The surface covered by the binder centred on a helix of the CRP-like cAMP-binding protein from Blautia, where hydrophobic side chains lay among polar and charged ones, flanked by loops and strands. The binder was a helical miniprotein of 94 residues. All structures and binding effects here were inferred by computation, and none was observed in an experiment.

Target sequence: MDQLGNYEKILTHSCLFRQKNKEELKKLCSLLGGRIQDYGKGQLLLHEGDTVGQLGIVLEGEVRIVRIDMEGNERLFQKLVPSYMLGADVVCTPTRQSPYSAYGSQDAKVWYFDWMPGHEKWEEELERRLMEFIANENVRKFYRIDILSTKSVRMRVLKYLRIQCRKRGSDTVEIPYSREEMANYLCVNRSVLSDELGRMQEEGLITFRKNRFTLCEGVSSYK

Starting binder: DDDDFSEDDFLEQMVEFFLDLYKENGGDEKEAEDFRKDIDSAKDKLDKYERIIKFLESLIKFFKSQGDDESEEIVYMLKENIDLLKFFIKLAKS

Structure prediction before any mutation:
């Protein structure tokens, strides 16, 4: 509660607590309780297979969601920035066993709290918001499967960028990945990705600078 | 708008996604129509959830029979969606 007072803006940007005023937020945080956990860069928050009993909201820093493949290579699934929720998709499963690992890519703080206690009015609203968050995360997973089932590097890039642009409602998007992270996310060799992006730009399909991409006319028409 | 969650829209997106995935991976168009008709015949929301779960279970059998790495990822995803639907059923009953 008082520990969370410095994070009012972060919490009200989260799915669960958006549009809550200071007094409403204070009441909800007091009711939910929980604790803030600090993590150093590279420190593991969650290991694949761990039982997850709490929801988390990132307050500071950045958390990477990964899986380790059969060869021991790290596969990036998502980066969680402040306001994003950790563990919601796991607590809804029968085993509550995490299918992924999570660690801080920089120093991070996460507020953990138990699955909602029972208060009729706000419980219903928060429950609906949790359902919405989980549903949106599920849709993001649909997009990932579609991308990874595509053999063409160019088509993987286009599918990814179309999804990001659709979410933003714009033909221009800043993606949350460095080039190395983007290649990892798309399961493509970094140098192959870089070469393909160059060719796509030469052909007039996209323009880009660093992590900012623009889909050119005609390419963004898929909805 | 982020505040306008529709459970019916979510279920429809899920059904459409998996029907398309089934057809794109060699699924029979007539069987896809049969799945759609079964789901649309649901009498209430709980019945609809149960019919969608049954549909996803049928797709698990289909994709397991394909035997490739891509189908294994799809089977994993199908199982995750079944778990999600069971969770939503629990929420609706509480």
């Amino acid at each position: 509660m008082d520990q969370l007072g410095n994070y009012e803006k972060i919490l009200t940007h989260s799915c669960l607590f958006r549009q809550k005023n200071k007094e409403e937020l204070k009441k909800l945080c007091s009711l939910l309780g929980g604790r803030i956990q600090d993590y150093g860069k590279g420190q593991l928050l969650l290991h694949e297979g761990d039982t997850v009993g709490q929801l988390g909201i990132v307050l500071e820093g950045e958390v990477r969601i990964v899986r380790i493949d059969m060869e021991g290579n790290e596969r990036l699934f998502q980066k969680l920035v402040p306001s994003y929720m950790l563990g919601a998709d796991v607590v809804c499963t029968p085993t509550r066993q995490s299918p992924y690992s999570a660690y801080g890519s920089q120093d991070a703080k996460v507020w953990y709290f138990d699955w909602m206690p029972g208060h009729e009015k706000w419980e219903e609203e928060l429950e609906r918001r949790l359902m919405e968050f989980i549903a949106n995360e599920n849709v993001r997973k649909f997009y990932r499967i579609d991308i990874l089932s595509t053999k063409s590097v160019r088509m993987r890039v286009l599918k990814y960028l179309r999804i990001q642009c659709r979410k933003r409602g714009s033909d221009t998007v800043e993606i949350p990945y460095s080039r190395e992270e983007m290649a990892n996310y798309l399961c493509v060799n970094r140098s192959v990705l870089s070469d393909e992006l160059g060719r796509m730009q030469e052909e007039g399909l996209i323009t880009f600078r660093k992590n900012r991409f623009t889909l050119c006319e005609g390419v963004s028409s898929y909805k | 708008d982020d505040d306008d969650f529709s459970e019916d829209d979510f279920l429809e997106q899920m059904v459409e996604f998996f029907l398309d995935l089934y057809k794109e991976n060699g699924g029979d168009e007539k069987e896809a129509e049969d799945f759609r008709k079964d789901i649309d015949s649901a009498k209430d929301k709980l019945d609809k959830y149960e019919r969608i779960i049954k549909f996803l279970e049928s797709l698990i059998k289909f994709f397991k029979s394909q035997g490739d790495d891509e189908s294994e990822e799809i089977v994993y995803m199908l199982k995750e969606n079944i778990d999600l639907l069971k969770f939503f059923i629990k929420l609706a009953k509480s």

Each variant was made from the running best, initially this starting binder. Target residues are labelled as such, and all others belong to the binder.

## Variant 1

With F5L/F17P/L91A, predicted binding was reduced. F5, in the N-terminal loop, had rested on target M131, E132 and A135, and F17 in helix 1 on target F142, while L91 in helix 4 only grazed the surface. No reliable pose emerged, but proline may have disrupted helix 1.

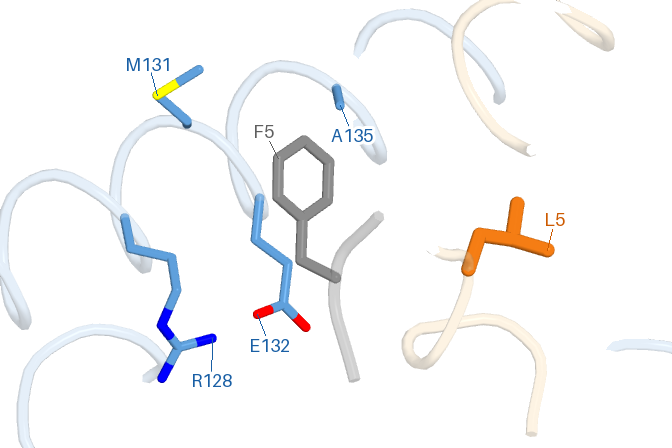
F5L overlaid on the earlier pose near target M131, E132 and A135, with the old side chain gray, the new one orange and target residues blue. Each close-up shows one of several predicted models, with close polar atoms joined by dashes; only those that persist from model to model count as bonds in the text.

## Variant 2

F17L/N81Y was predicted to weaken binding. Both original residues had touched target F142, and N81 had hydrogen-bonded to target N138. The variant could not be placed confidently, though a bulky tyrosine seemed unlikely to reproduce the small amide's bond.

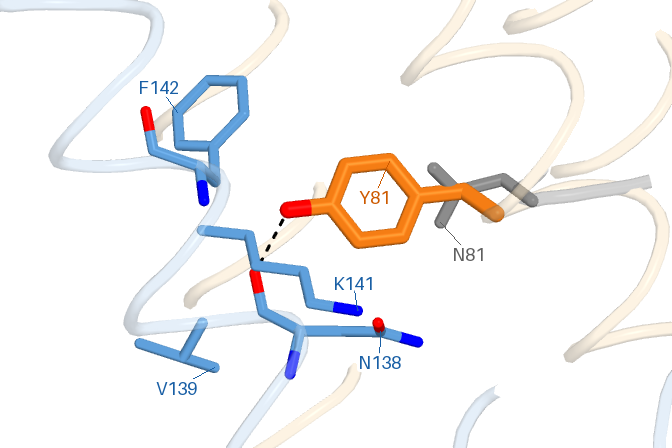
N81Y beside target N138 and F142.

## Variant 3

Predicted affinity decreased with D2S/F10Y. The backbone of loop residue D2 had hydrogen-bonded to target R18, and F10 in helix 1 had lain against target A135. Without a trustworthy new pose, the cause stayed unclear.

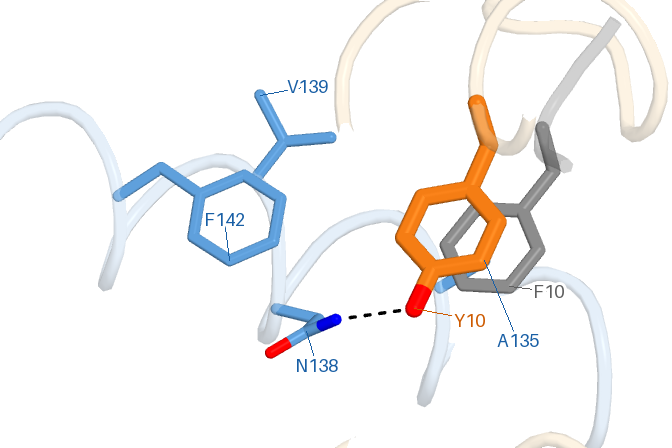
F10Y near target A135, N138 and V139.

## Variant 4

F10S/M77Q reduced predicted binding. F10 had covered target A135, and M77 in helix 4 had met target I145. The new arrangement was uncertain, but making both positions polar may have sacrificed too much hydrophobic burial.

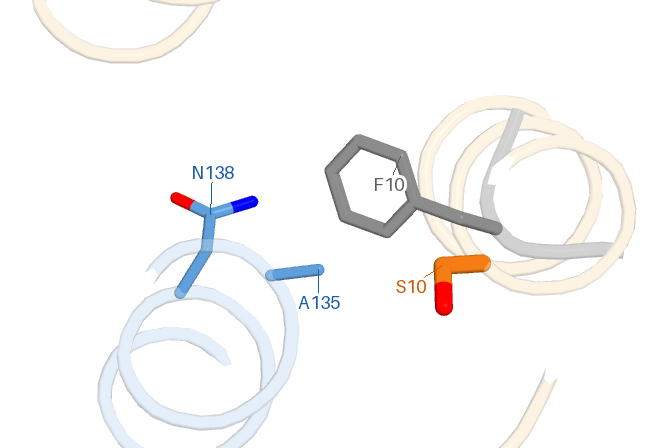
F10S superimposed on the earlier pose, by target A135 and N138.

## Variant 5

For F87L/F88M in helix 4, predicted affinity decreased. F87 had nestled against target C92 and W115, and F88 against target M131. Both replacements were hydrophobic, suggesting that shape mattered at one position or both, although no dependable pose showed which.

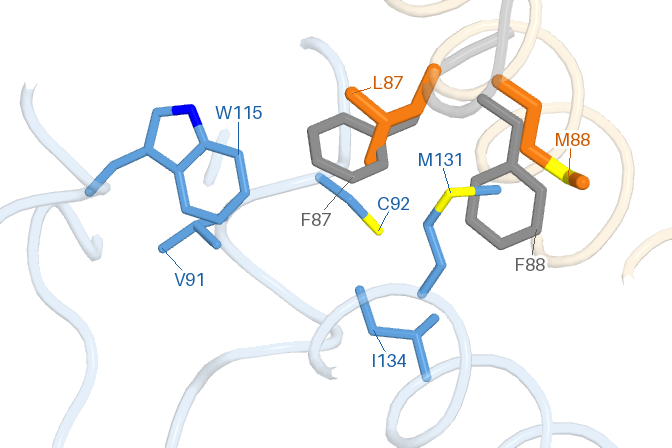
F87L/F88M overlaid on the earlier pose, with target C92, W115 and M131.

## Variant 6

The helix 1 pair Q13W/M14T was predicted to weaken binding. Q13 had only brushed target V139, whereas M14 had leaned on target F142. The new contacts were unresolved, but short, branched threonine may have cost both reach and helix stability.

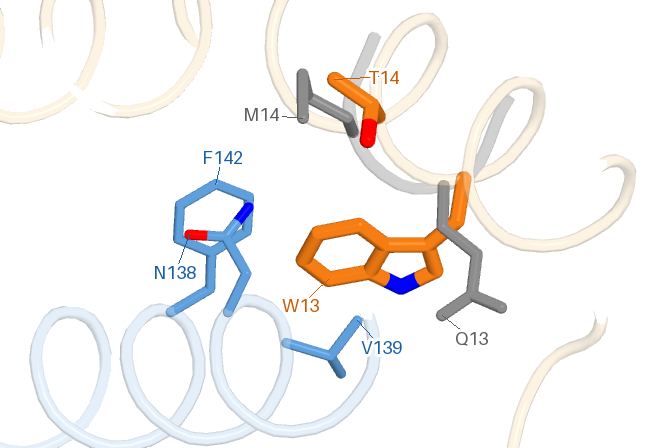
Q13W/M14T near target V139 and F142.

## Variant 7

Predicted binding was reduced by F5M/L84R. The F5 ring had lain along the target helix, and L84 in helix 4 against target I134 and N138. Burying arginine's charge there could have been costly, though the modelled complex was too uncertain to tell.

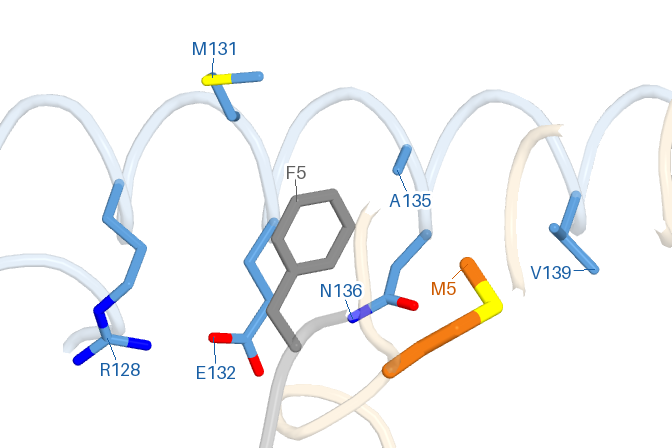
F5M placed on the earlier pose, beside target M131, E132 and A135.

## Variant 8

Y76L/F88Y decreased predicted affinity. Y76 in helix 4 had skimmed target R67 and P99, while F88 had contacted target M131. No convincing pose was found, and either the lost ring or the added hydroxyl might have been responsible.

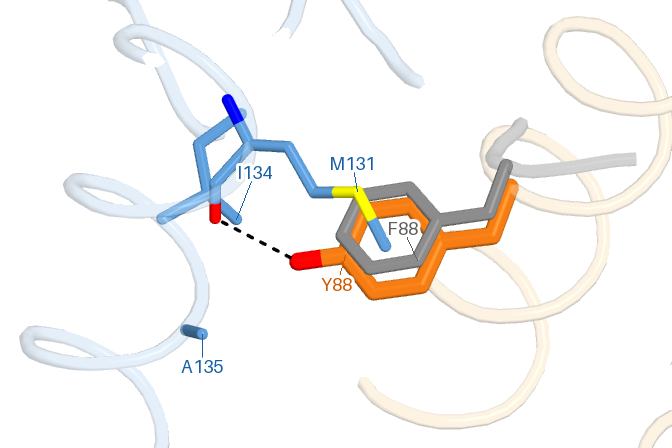
F88Y near target M131, I134 and A135.

## Variant 9

With D3S/D69Q/E70L, predicted binding was improved, giving a new running best. Loop residue 3 surrendered its salt bridge to target R18. In helix 4, however, two largely unengaged positions found partners: Q69 met target M70, and L70 settled on target L148 and S149. Nearby, E72 reached target M70, Y76 leaned on target R67, and E73 formed a salt bridge with that arginine.

Extending the interface, perhaps helped by shedding negative charge near target D69 and E71, plausibly outweighed the lost bridge. No single substitution could be credited.

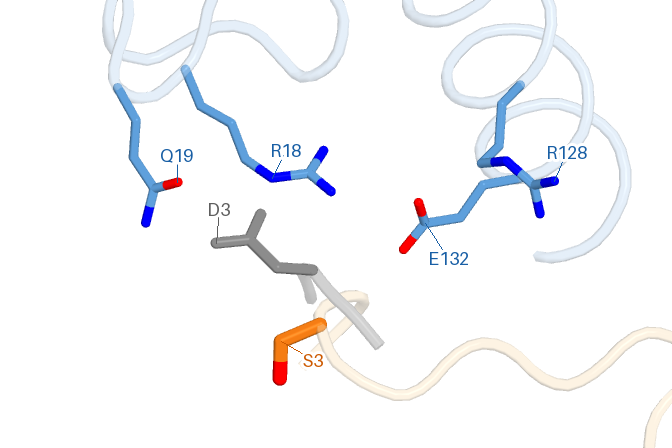
D3S with target R18 and E132.

## Variant 10

E72Y/M77S was predicted to strengthen binding, and both substitutions were carried forward. Y72 kept the contact with target M70, where an aromatic ring may have suited methionine better than a carboxylate did. M77 had pressed against target K141, F142 and I145, but S77 scarcely reached the last two. The contacts alone did not explain the gain.

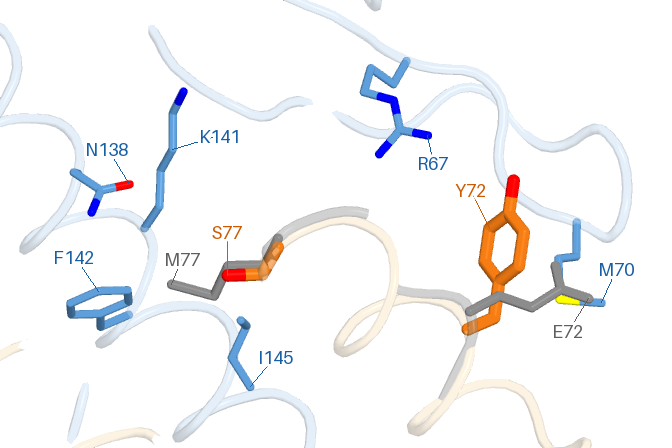
E72Y/M77S with target M70, F142 and I145.

## Variant 11

Predicted affinity decreased with D4K/F5M. Loop position 4 had no stable partner before or after, but M5 lost the contacts F5 had made with target E132 and A135. Flexible methionine may have anchored the loop less well than a flat ring, though the charge reversal could also have contributed.

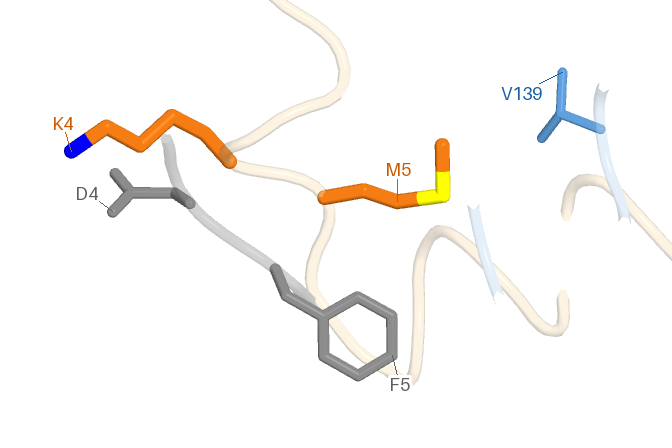
D4K/F5M near target V139, with the old binder overlaid on the new pose.

## Variant 12

D1S/F10Y/Q13L left predicted binding essentially unchanged, and the running best stood. Position 1 remained unengaged. Y10 kept the phenylalanine's contacts, reached target F142 and hydrogen-bonded to target N138, while L13 lost the glutamine's contact with target V139. Helix 4 also traded some contacts, so gains and losses may have cancelled.

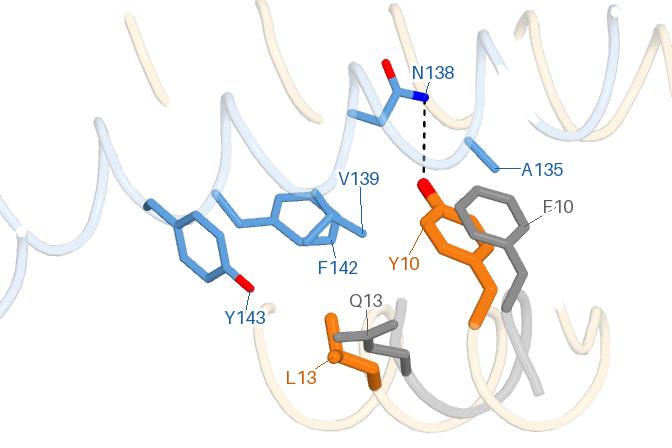
F10Y/Q13L by target N138, V139 and F142.

## Variant 13

With Y76K/F88M, predicted affinity increased greatly, and this became the running best. Y76 had rested on target R67 and P99, whereas K76 hydrogen-bonded to the backbone of target I68, in a strand. E80 gained a salt bridge to target R67, and M88 retained the contact with target M131.

Slender lysine could offer its amine to a backbone carbonyl and may have freed room around the arginine. Still, the two substitutions were not tested separately.

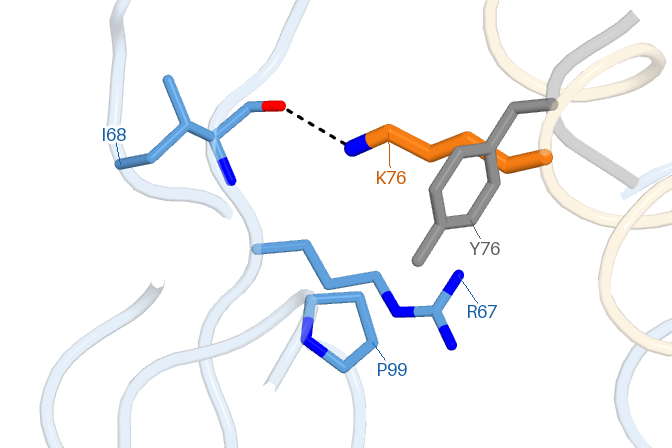
Y76K with target R67, I68 and P99.

## Variant 14

F10Y/F87R reduced predicted binding. Y10 again hydrogen-bonded to target N138. F87 had occupied a hydrophobic patch formed by target C92, W115, L130, M131 and I134. Of these, R87 kept only the methionine, while forming a salt bridge with target E127. Since Y10 had been tolerated in variant 12, the likelier cause was trading aromatic burial for an ion pair.

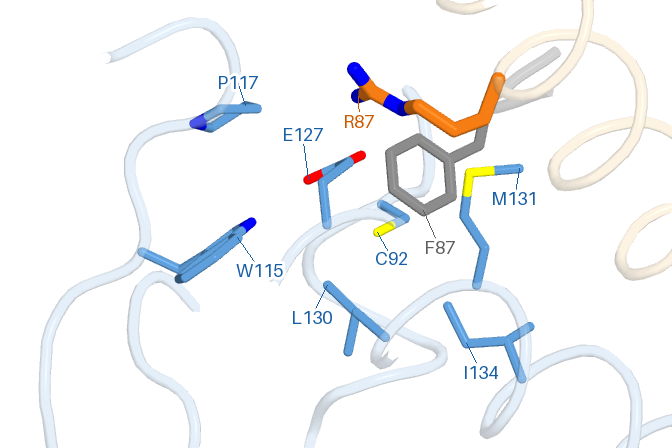
F87R among target C92, W115, E127 and M131.

## Variant 15

F5Y/E73K was predicted to weaken binding severely. In the running best, F5 lay on target M131, E132 and A135, and E73 paired with target R144. The variant had no credible pose, but lysine could have turned that attraction into repulsion, with an unknown contribution from the tyrosine.

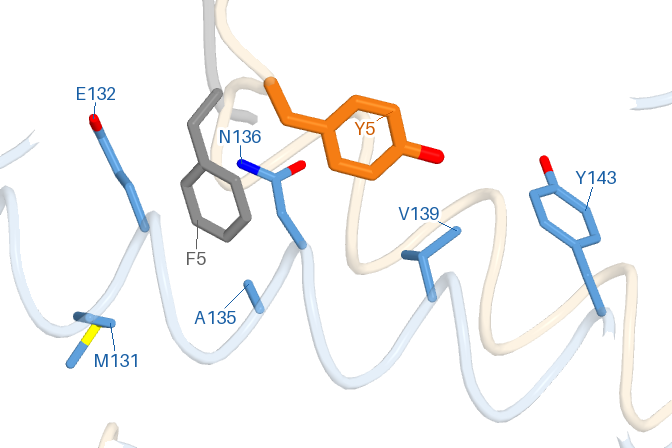
F5Y near target M131, E132 and A135.

## Variant 16

Predicted binding was greatly reduced by F17L/Q69K. L17 still touched target F142 but no longer target I145, and N81 lost contact with target F142. Q69 had lain against target D69 and hydrogen-bonded to the backbone of target M70, whereas K69 formed a salt bridge with target E71. That bridge apparently could not repay the lost packing and backbone bond.

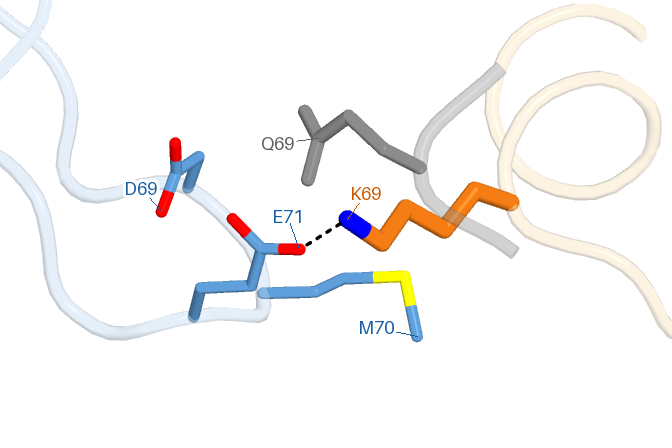
Q69K beside target D69, M70 and E71.

## Variant 17

For S77E/E80R/L84P, all in helix 4, predicted affinity decreased sharply. S77 had made only glancing contact, but E80 had formed salt bridges with target R67 and K141, and L84 had covered target I134 and A135. With no reliable placement, charge repulsion from arginine and a helix distorted by proline were both plausible causes.

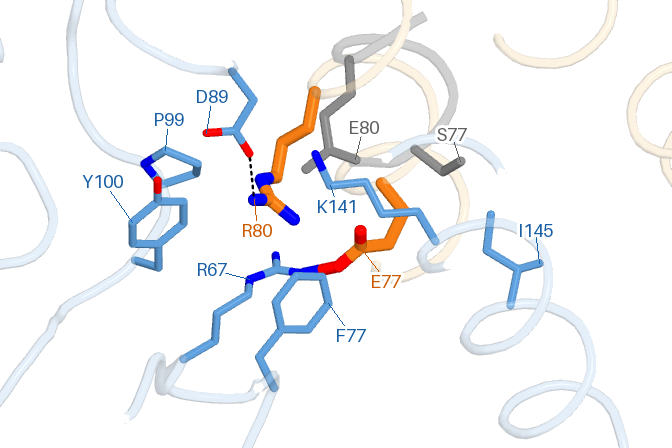
S77E/E80R near target R67, K141 and I145.

## Variant 18

Q13W/E80D caused a large decrease in predicted affinity. W13 touched target V139, as glutamine had. D80 kept the salt bridge to target K141 and gained a backbone hydrogen bond to target N138, while I74 picked up target I145. The bridge to target R67 disappeared, however. Aspartate may have been too short to serve both basic residues, although a cost from the bulky tryptophan could not be excluded.

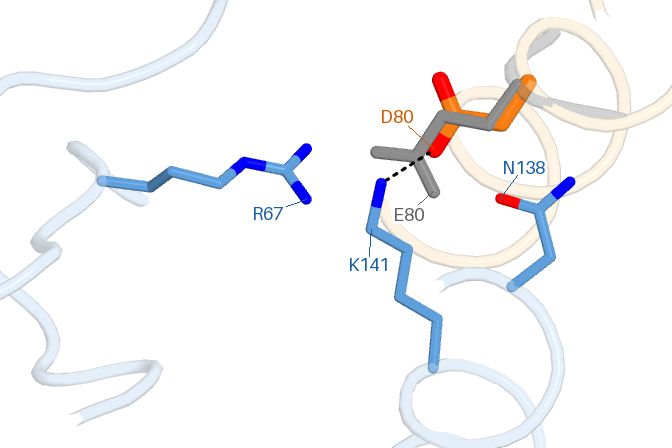
E80D with target R67, N138 and K141.

## The overall best and its interface

Variant 13 was the overall best, carrying D3S/D69Q/E70L/E72Y/Y76K/M77S/F88M. It had a confidently modelled interface, and its predicted binding was greatly improved over the start.

Final binder: DDSDFSEDDFLEQMVEFFLDLYKENGGDEKEAEDFRKDIDSAKDKLDKYERIIKFLESLIKFFKSQGDQLSYEIVKSLKENIDLLKFMIKLAKS

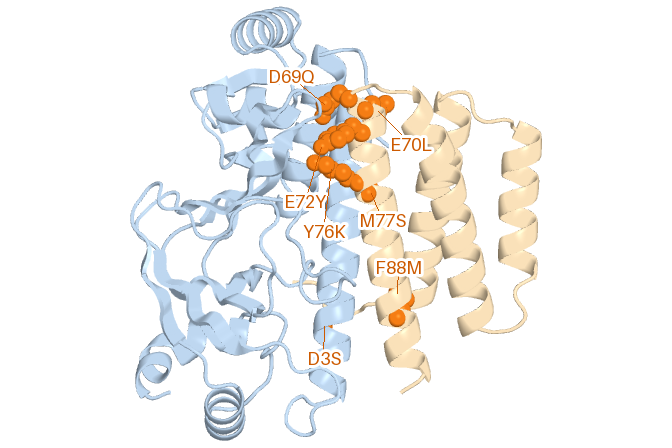
The final complex, with the target pale blue, the binder pale orange and side chains that differ from the start as orange spheres.

The predictions favored hydrophobic coverage of the target helix. Phenylalanines at binder positions 5, 10 and 17 supplied it alongside M14, F18 and L84, with F87 in the patch beside target W115. Methionine served at position 88, and N81 offered a compact amide to target N138.

They also favored an interface extending along helix 4: leucine at 70 against target L148 and S149, tyrosine at 72 against target M70, and Q69 and K76 donating hydrogen bonds to the target backbone. Glutamates at 73 and 80 complemented target R144, R67 and K141, while a small serine sufficed at 77.

Because substitutions came in groups, the cautions remained inferences. The predictions disfavored prolines in the contacting helices, positive charges facing the target's basic residues, a shorter acid at position 80, and salt bridges gained at the expense of hydrophobic packing or backbone hydrogen bonds.